Client: The target is a Hemophilus-specific protein from Pasteurellaceae. Its site combines strands, acidic loops and a little helix, and the design is a 93-residue minibinder.

Target: MSNYVKTELSEQFRIVAVEFDLEDNRIFELGERINAEYEVAYMNGYNWAAFLRAYLSIYRPSLLELLEEDPEAECYYVTYPLSEKSKEKARELKNIIVYLVENEDEILNFIGEHIDNIEWD

Starting design: SVMPRFSKRMQRRVGQLQAWLERLEDRALARELGEKAAVMVGIALKAVDYRKLQLEARGDPEKFLEYRAAVEPYSRQASRGMQALLDLAEAAL

Computed backbone of the complex, before any changes:
């Protein structure tokens, strides 16, 4: 169901990653609906990263601690250094992404309220 | 400051592939997959080049959108190609 976002653990690189697949049809279509409402929000990985950074800074700032963002055009990709705490943070971030995808009005309202504070491309 | 050549996600995928290719008994297959990975890295670098051009074109909306559109197919191709190589290498271990 929510297989468009997953966590991955890499012992080799000592990280926990969260990977949000923007090529999933549901996510692509969500991005198009957001873009229809806000022209600046074309919702590639760079825009999703900008939105999530702003969103987390207000509602879950602890999830930004030690978070490294490295988005691509087709993927929101972030990592934490590997630890038990990071595994929990990654799970929580994944759950927040699922919540937002399933509660589109919250995304639209947040963007509308904070459009000038989001670092759009 | 120094700009990254390609994403850390791609860097980690290249490193993982290299580690698996070193373990393959089939050395002809390892060479073939390594050569294909080099092609994927080259495509990823094209995406990086277009992303840089996009950001430099923020004052020119027509060019900004043109370069934005160019990033996506190269980035997607490199990402999907690298994943396919990782899958093949893992299956051959």
């Amino acid at each position: 169901m929510s297989n468009y976002v997953k966590t991955e653990l890499s012992e080799q690189f000592r990280i926990v990653a969260v990977e949000f697949d923007l090529e999933d049809n549901r996510i692509f279509e969500l991005g198009e609906r957001i873009n229809a409402e806000y022209e600046v929000a074309y919702m590639n990985g760079y825009n999703w990263a900008a939105f999530l950074r702003a969103y987390l800074s207000i509602y879950r700032p602890s999830l930004l601690e030690l978070l490294e963002e490295d988005p691509e055009a087709e993927c929101y990709y972030v990592t934490y250094p590997l630890s038990e705490k990071s595994k929990e943070k990654a799970r929580e971030l994944k759950n927040i992404i699922v919540y937002l995808v399933e509660n589109e009005d919250e995304i639209l309202n947040f963007i509308g309220e904070h459009i000038d504070n989001i670092e759009w491309d | 400051s120094v700009m990254p050549r390609f994403s850390k996600r791609m860097q980690r995928r290249v490193g993982q592939l290299q580690a698996w290719l070193e373990r393959l008994e089939d050395r002809a297959l390892a060479r073939e997959l390594g050569e294909k990975a080099a092609v994927m890295v080259g495509i990823a670098l094209k995406a990086v080049d277009y992303r840089k051009l996009q950001l430099e074109a923020r004052g020119d909306p027509e060019k900004f959108l043109e370069y934005r559109a160019a990033v996506e197919p190269y980035s997607r191709q490199a990402s999907r190609g690298m994943q396919a190589l990782l899958d093949l290498a893992e299956a051959a271990l």

How do they meet?

Consultant: The binder's first helix lies against target Phe13, Ile15, Tyr77 and nearby acids. Its second reaches target Tyr46 and Asp121, and its third spans target Asp121, Tyr42, Glu74 and Glu23. All structures and outcomes here are computed, with no experiment behind them.

Client: With the start as our reference, what does Ser7Pro do?

Consultant: It is predicted to boost binding greatly, and this design becomes the reference. In the loop before the first helix, proline keeps serine's packing against target Glu72 but gives up the hydrogen bond. Binder Arg12 and Gln54 gain hydrogen bonds to target Tyr77 and Asp121 respectively, while binder Arg9 loses its backbone bond to target Asp70. Proline's rigidity may steady the start of the helix.

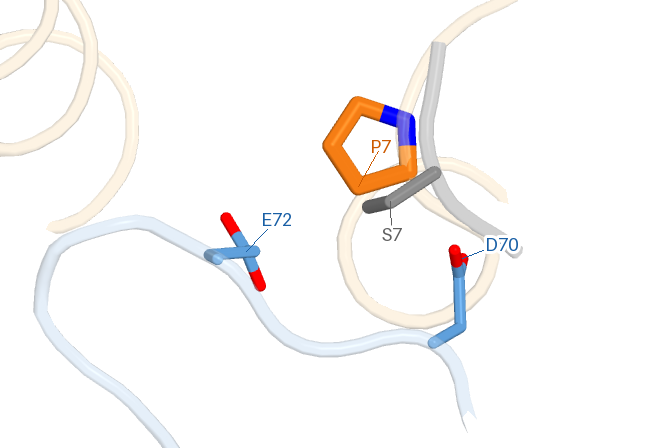
Ser7Pro near target Asp70 and Glu72, with the old side chain gray, the new one orange and target residues blue. These views use one predicted model apiece and draw its polar contacts as dashes; some don't hold up in repeat predictions, and the text doesn't count them.

Client: What about Gln16Thr/Arg68Trp, in the first and third helices?

Consultant: The pair underperforms badly in silico. Thr16 gains a hydrogen bond to target Gln12, but Trp68 only grazes target Asn44 and Tyr42, the ring that arginine lies against. Binder Phe64 shifts from target Asp121 to Tyr42, and binder Gln54 and Glu72 lose their hydrogen bonds to those two residues. The bulky indole may fit poorly, though neither mutation is isolated.

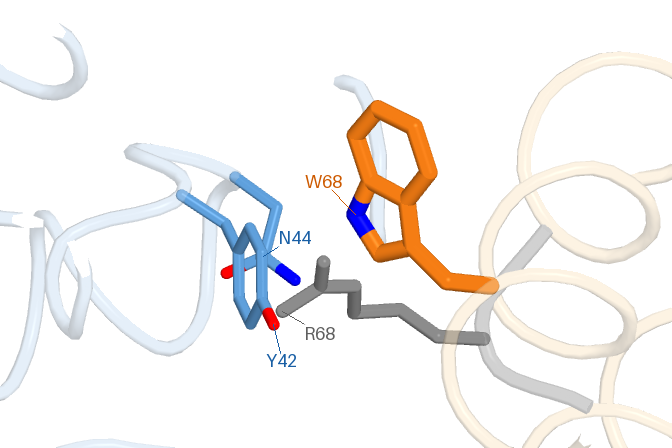
Arg68Trp beside target Tyr42 and Asn44.

Client: And Gln54Arg/Glu72Val, in the second and third helices?

Consultant: They are predicted to impair binding severely. In the reference, binder Gln54 hydrogen-bonds to target Asp121, and binder Glu72 bonds to and rests against target Tyr42. The variant cannot be placed reliably on the target, so its contacts and each mutation's share remain uncertain.

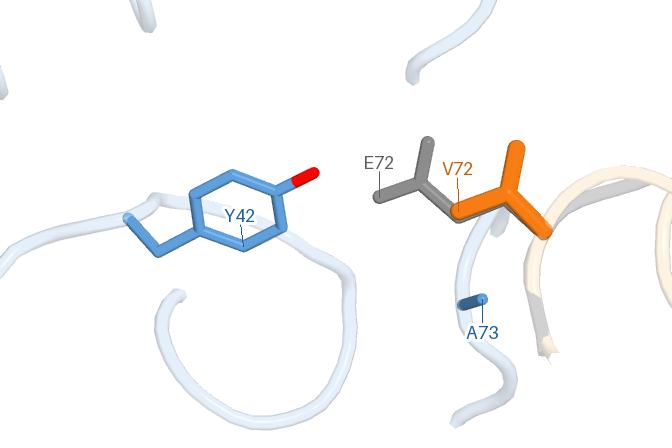
Glu72Val, overlaid on the reference pose, near target Tyr42 and Ala73.

Client: How does Gly15Pro fare?

Consultant: It is predicted to diminish binding sharply. Glycine brushes target Gln12 and Phe13, whereas proline holds no lasting contact, and binder Glu72 loses its hydrogen bond to target Tyr42. Proline lacks a backbone amide hydrogen, so this far into the first helix it probably causes distortion.

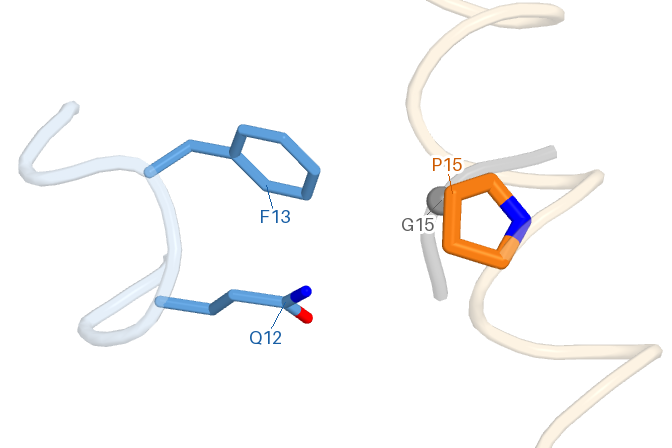
Gly15Pro near target Gln12 and Phe13.

Client: What happens with Arg68Asn?

Consultant: The design underperforms in silico by a wide margin. Asparagine only skims target Tyr42 and Asn44, and binder Glu72 also lets go of that tyrosine. A new salt bridge from binder Arg58 to target Asp121 does not compensate. Together with the tryptophan design, this suggests that arginine's long, flexible, cationic side chain suits the tyrosine ring.

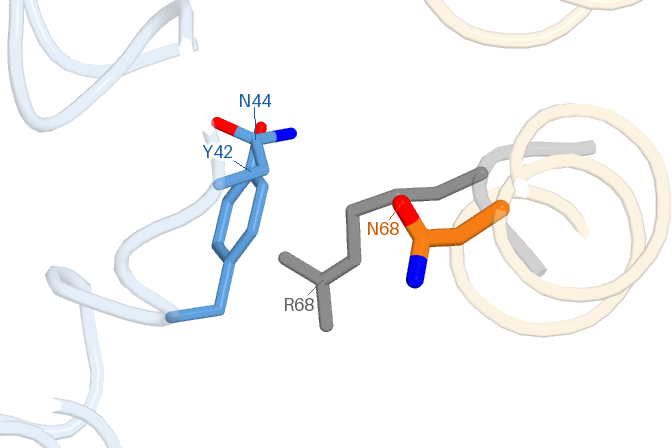
Arg68Asn beside target Tyr42 and Asn44.

Client: What does Gly15Gln do?

Consultant: Predicted binding is about unchanged, so the reference stays. Glutamine settles against target Phe13, while binder Glu72 loses its contacts with target Tyr42, perhaps an even trade. There is evidently room for a side chain, which supports a backbone explanation for proline's result.

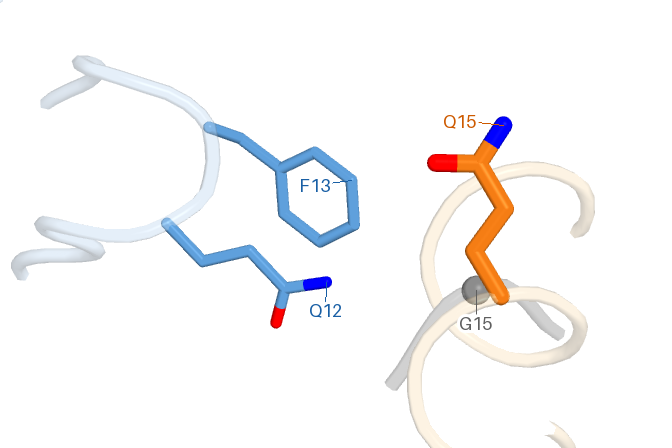
Gly15Gln near target Gln12 and Phe13.

Client: And Lys8Leu, at the start of the first helix?

Consultant: It comes out level in silico and is not kept. Lysine's salt bridge to target Glu68 gives way to packing against target Phe13 and Tyr77, while the backbone hydrogen bond to target Asp70 persists. Hydrophobic contact seems to substitute for the charge pair.

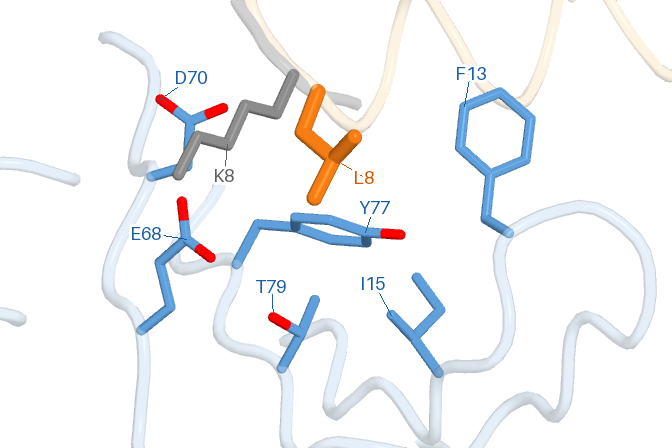
Lys8Leu among target Phe13, Ile15, Glu68, Asp70, Tyr77 and Thr79.

Client: How about Lys8Arg/Arg58Ala?

Consultant: This pair is predicted to impair binding. Arg8 preserves lysine's bonds to target Glu68 and Asp70. Ala58, in a binder loop, loses arginine's faint contact with target Asp121, and binder Gln54 stops hydrogen-bonding to that acid. Removing positive charge there is a plausible cause, but the mutations are not separated.

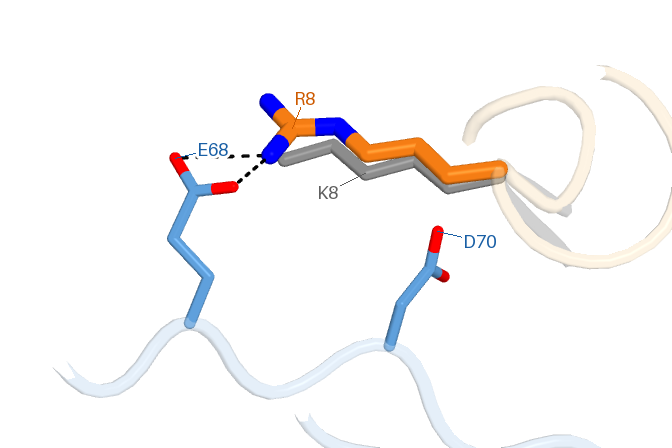
Lys8Arg beside target Glu68 and Asp70.

Client: What comes of Arg12Val, in the first helix?

Consultant: It outperforms the reference in silico and is carried forward with Ser7Pro. Valine still meets target Phe13, but drops arginine's contact with target Ile15 and hydrogen bond to Tyr77. Binder Lys8 trades its salt bridge with target Glu68 for packing against Tyr77, binder Gln11 reaches target Phe13, and binder Arg13 pairs with target Glu19. A compact hydrophobic residue may let the helix sit better on this aromatic patch.

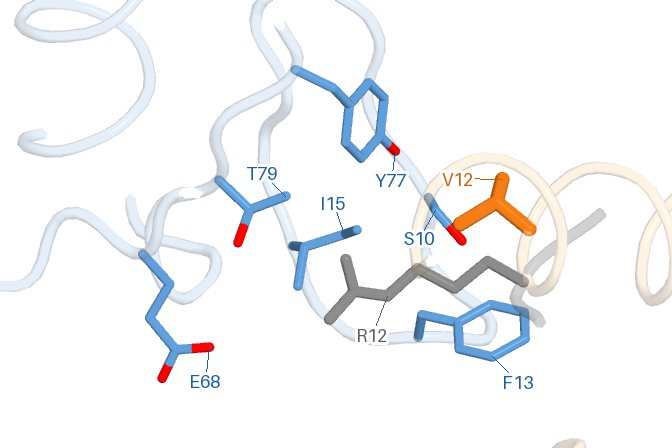
Arg12Val among target Ser10, Phe13, Ile15, Glu68, Tyr77 and Thr79.

Client: And Arg51Glu, in the second helix?

Consultant: That mutation is predicted to diminish binding heavily. Arginine lies against target Tyr46 and forms a salt bridge with Asp121. Glutamate hydrogen-bonds to target Tyr46 and the Ala73 backbone, but loses the bridge and sits close to target Glu74. Repulsion probably contributes, and binder Glu72 also parts from target Tyr42.

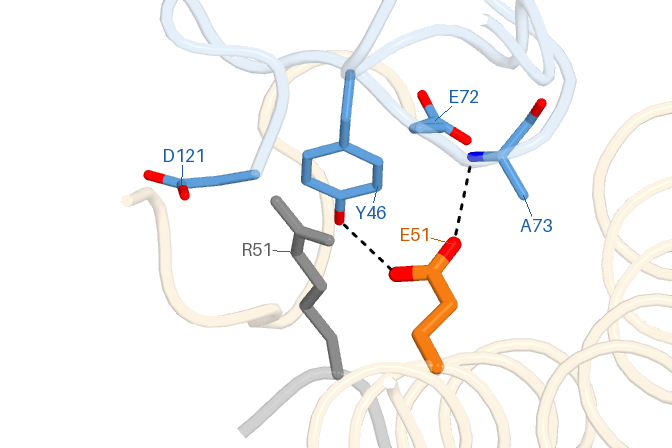
Arg51Glu with target Tyr46, Glu72, Ala73 and Asp121.

Client: What about Arg76Lys/Ser79Asn, in the third helix?

Consultant: The design roughly ties in silico, leaving the reference in place. Lys76 touches target Glu23 and Glu74 without arginine's salt bridge to Glu23. Asn79 keeps serine's hydrogen bond to target Glu74 and adds one to target Glu72, while the binder's own Glu72 leaves target Tyr42. Gains and losses may cancel.

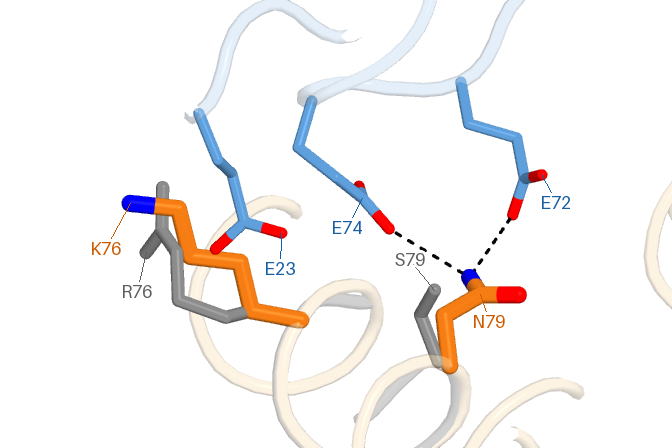
Arg76Lys/Ser79Asn near target Glu23, Glu72 and Glu74.

Client: How does Arg9Gly do?

Consultant: It underperforms in silico. From the first helix, arginine forms salt bridges with target Glu19, Glu72 and Glu74 and rests against Cys75 and Tyr77. Glycine retains only a glancing contact with that tyrosine. The cost likely comes from losing those charge pairs, and perhaps from a looser helix.

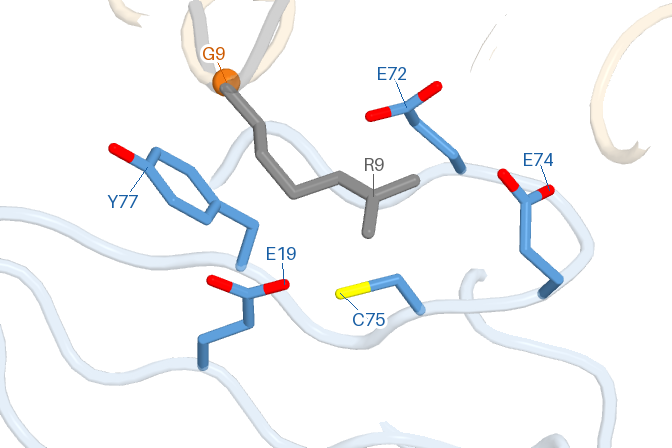
Arg9Gly among target Glu19, Glu72, Glu74, Cys75 and Tyr77.

Client: And Lys8Leu/Leu55Gln?

Consultant: Predicted binding hardly moves, and neither is kept. Leu8 contacts target Phe13 in place of Ile15, retaining Tyr77 and the backbone bond to Asp70. Binder position 55, in the second helix, has no stable target contact with either side chain.

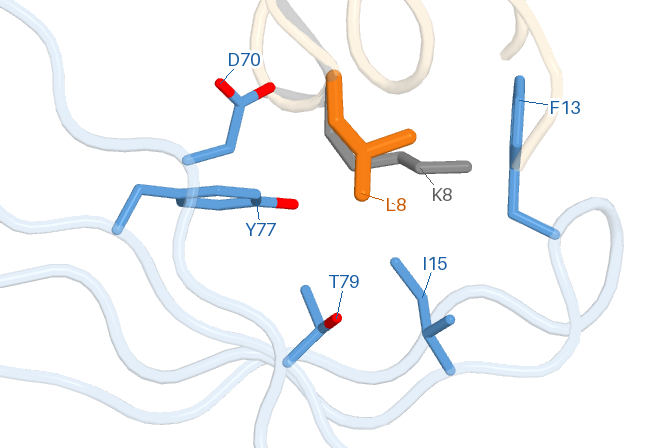
Lys8Leu among target Phe13, Ile15, Asp70, Tyr77 and Thr79.

Client: What does Lys8Met do?

Consultant: It matches the reference in silico without replacing it. Methionine reproduces lysine's packing against target Ile15, Asp70 and Tyr77, along with the backbone bond. Lysine's charge therefore appears dispensable here.

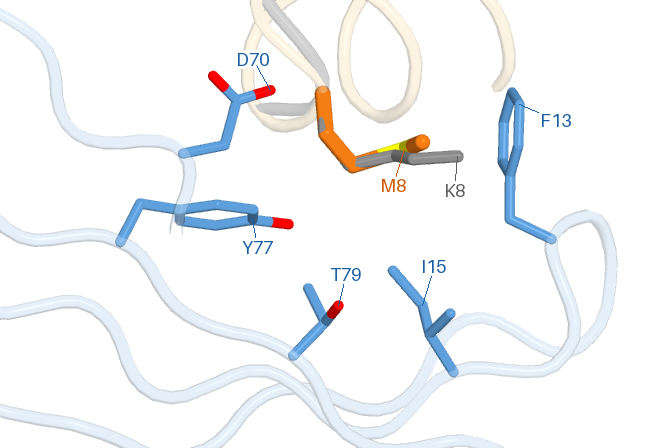
Lys8Met among target Phe13, Ile15, Asp70, Tyr77 and Thr79.

Client: How about Val2Met?

Consultant: The prediction is neutral, so valine stays. Neither residue engages the target consistently from this loop at the binder's N-terminus.

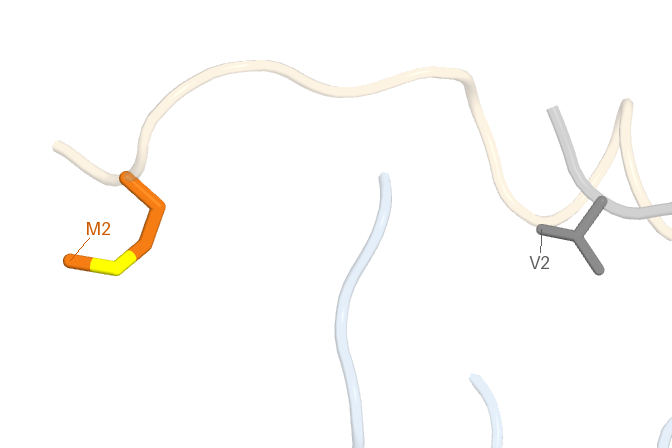
Val2Met, with the old binder overlaid on the new pose and no target residue close enough to draw.

Client: And Arg76Gly?

Consultant: Computed binding stays about the same, and the reference stands. Glycine forfeits the packing and salt bridge with target Glu23, only brushing it and Glu74. The contacts do not explain why this costs so little, although binder Arg80 may supply enough charge at target Glu23.

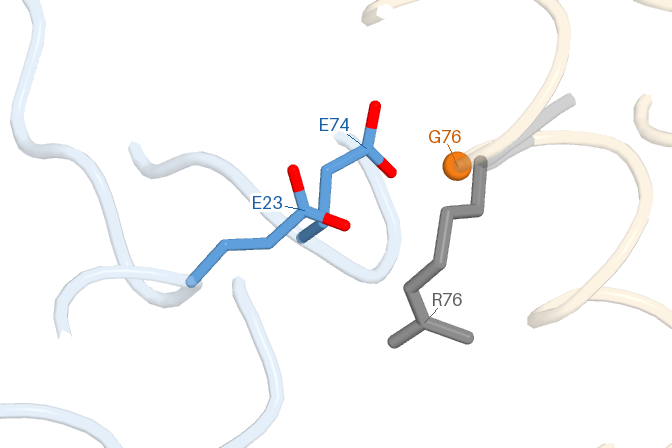
Arg76Gly near target Glu23 and Glu74.

Client: What happens with Phe6Leu/Leu88Gln?

Consultant: The pair is predicted to improve binding, and the design becomes the reference. In the loop before the first helix, Leu6 just grazes target Asp70, whereas phenylalanine has no lasting contact. Binder position 88, in the third helix, stays out of the interface. The contacts do not account for the gain, and neither mutation can be credited alone.

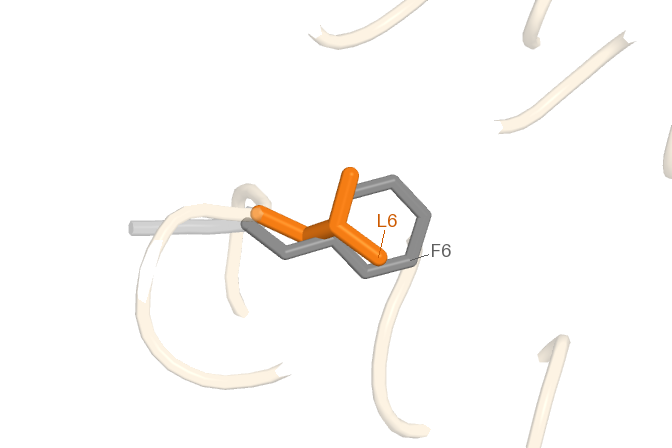
Phe6Leu, with no target residue close enough to draw.

Client: Which design ranks highest overall?

Consultant: The one carrying Phe6Leu/Ser7Pro/Arg12Val/Leu88Gln. It far outperforms the start in silico, with a confidently predicted interface.

Final design: SVMPRLPKRMQVRVGQLQAWLERLEDRALARELGEKAAVMVGIALKAVDYRKLQLEARGDPEKFLEYRAAVEPYSRQASRGMQALLDQAEAAL

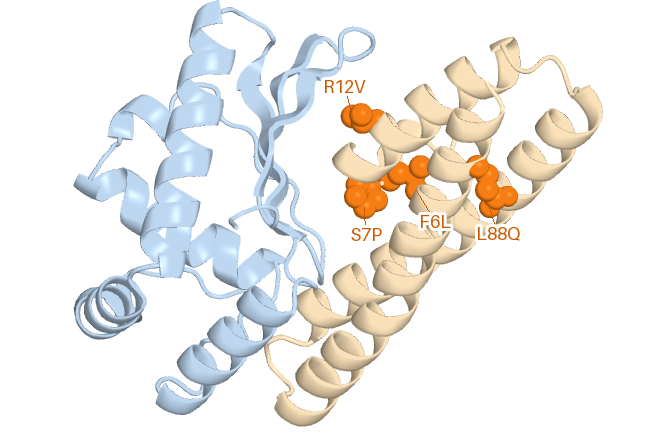
The final complex, with the target pale blue, the binder pale orange and side chains that differ from the start as orange spheres.

Client: So what does this target want from a binder?

Consultant: The predictions favor arginines where acids and tyrosines meet: binder Arg9 among target Glu19, Glu72, Glu74 and Tyr77, binder Arg51 against target Tyr46, and binder Arg68 against target Tyr42. They also favor proline at binder position 7 and a compact hydrophobic residue at 12, facing target Phe13.

Around these, binder Arg13 and Arg80 pair with target Glu19 and Glu23, binder Ser75 and Ser79 hydrogen-bond to target Glu74, and binder Glu72 bonds to target Tyr42, though none is mutated alone. Binder position 8 accepts lysine, leucine or methionine, each keeping the backbone bond to target Asp70, and the salt bridge from binder Arg76 looks optional.

On the binder, the predictions argue against proline at 15 within the first helix, negative charge at 51, and shortening Arg9 or Arg68. They also call for caution with Gln54, Arg58 and Glu72, since each paired change involving them is predicted to impair binding.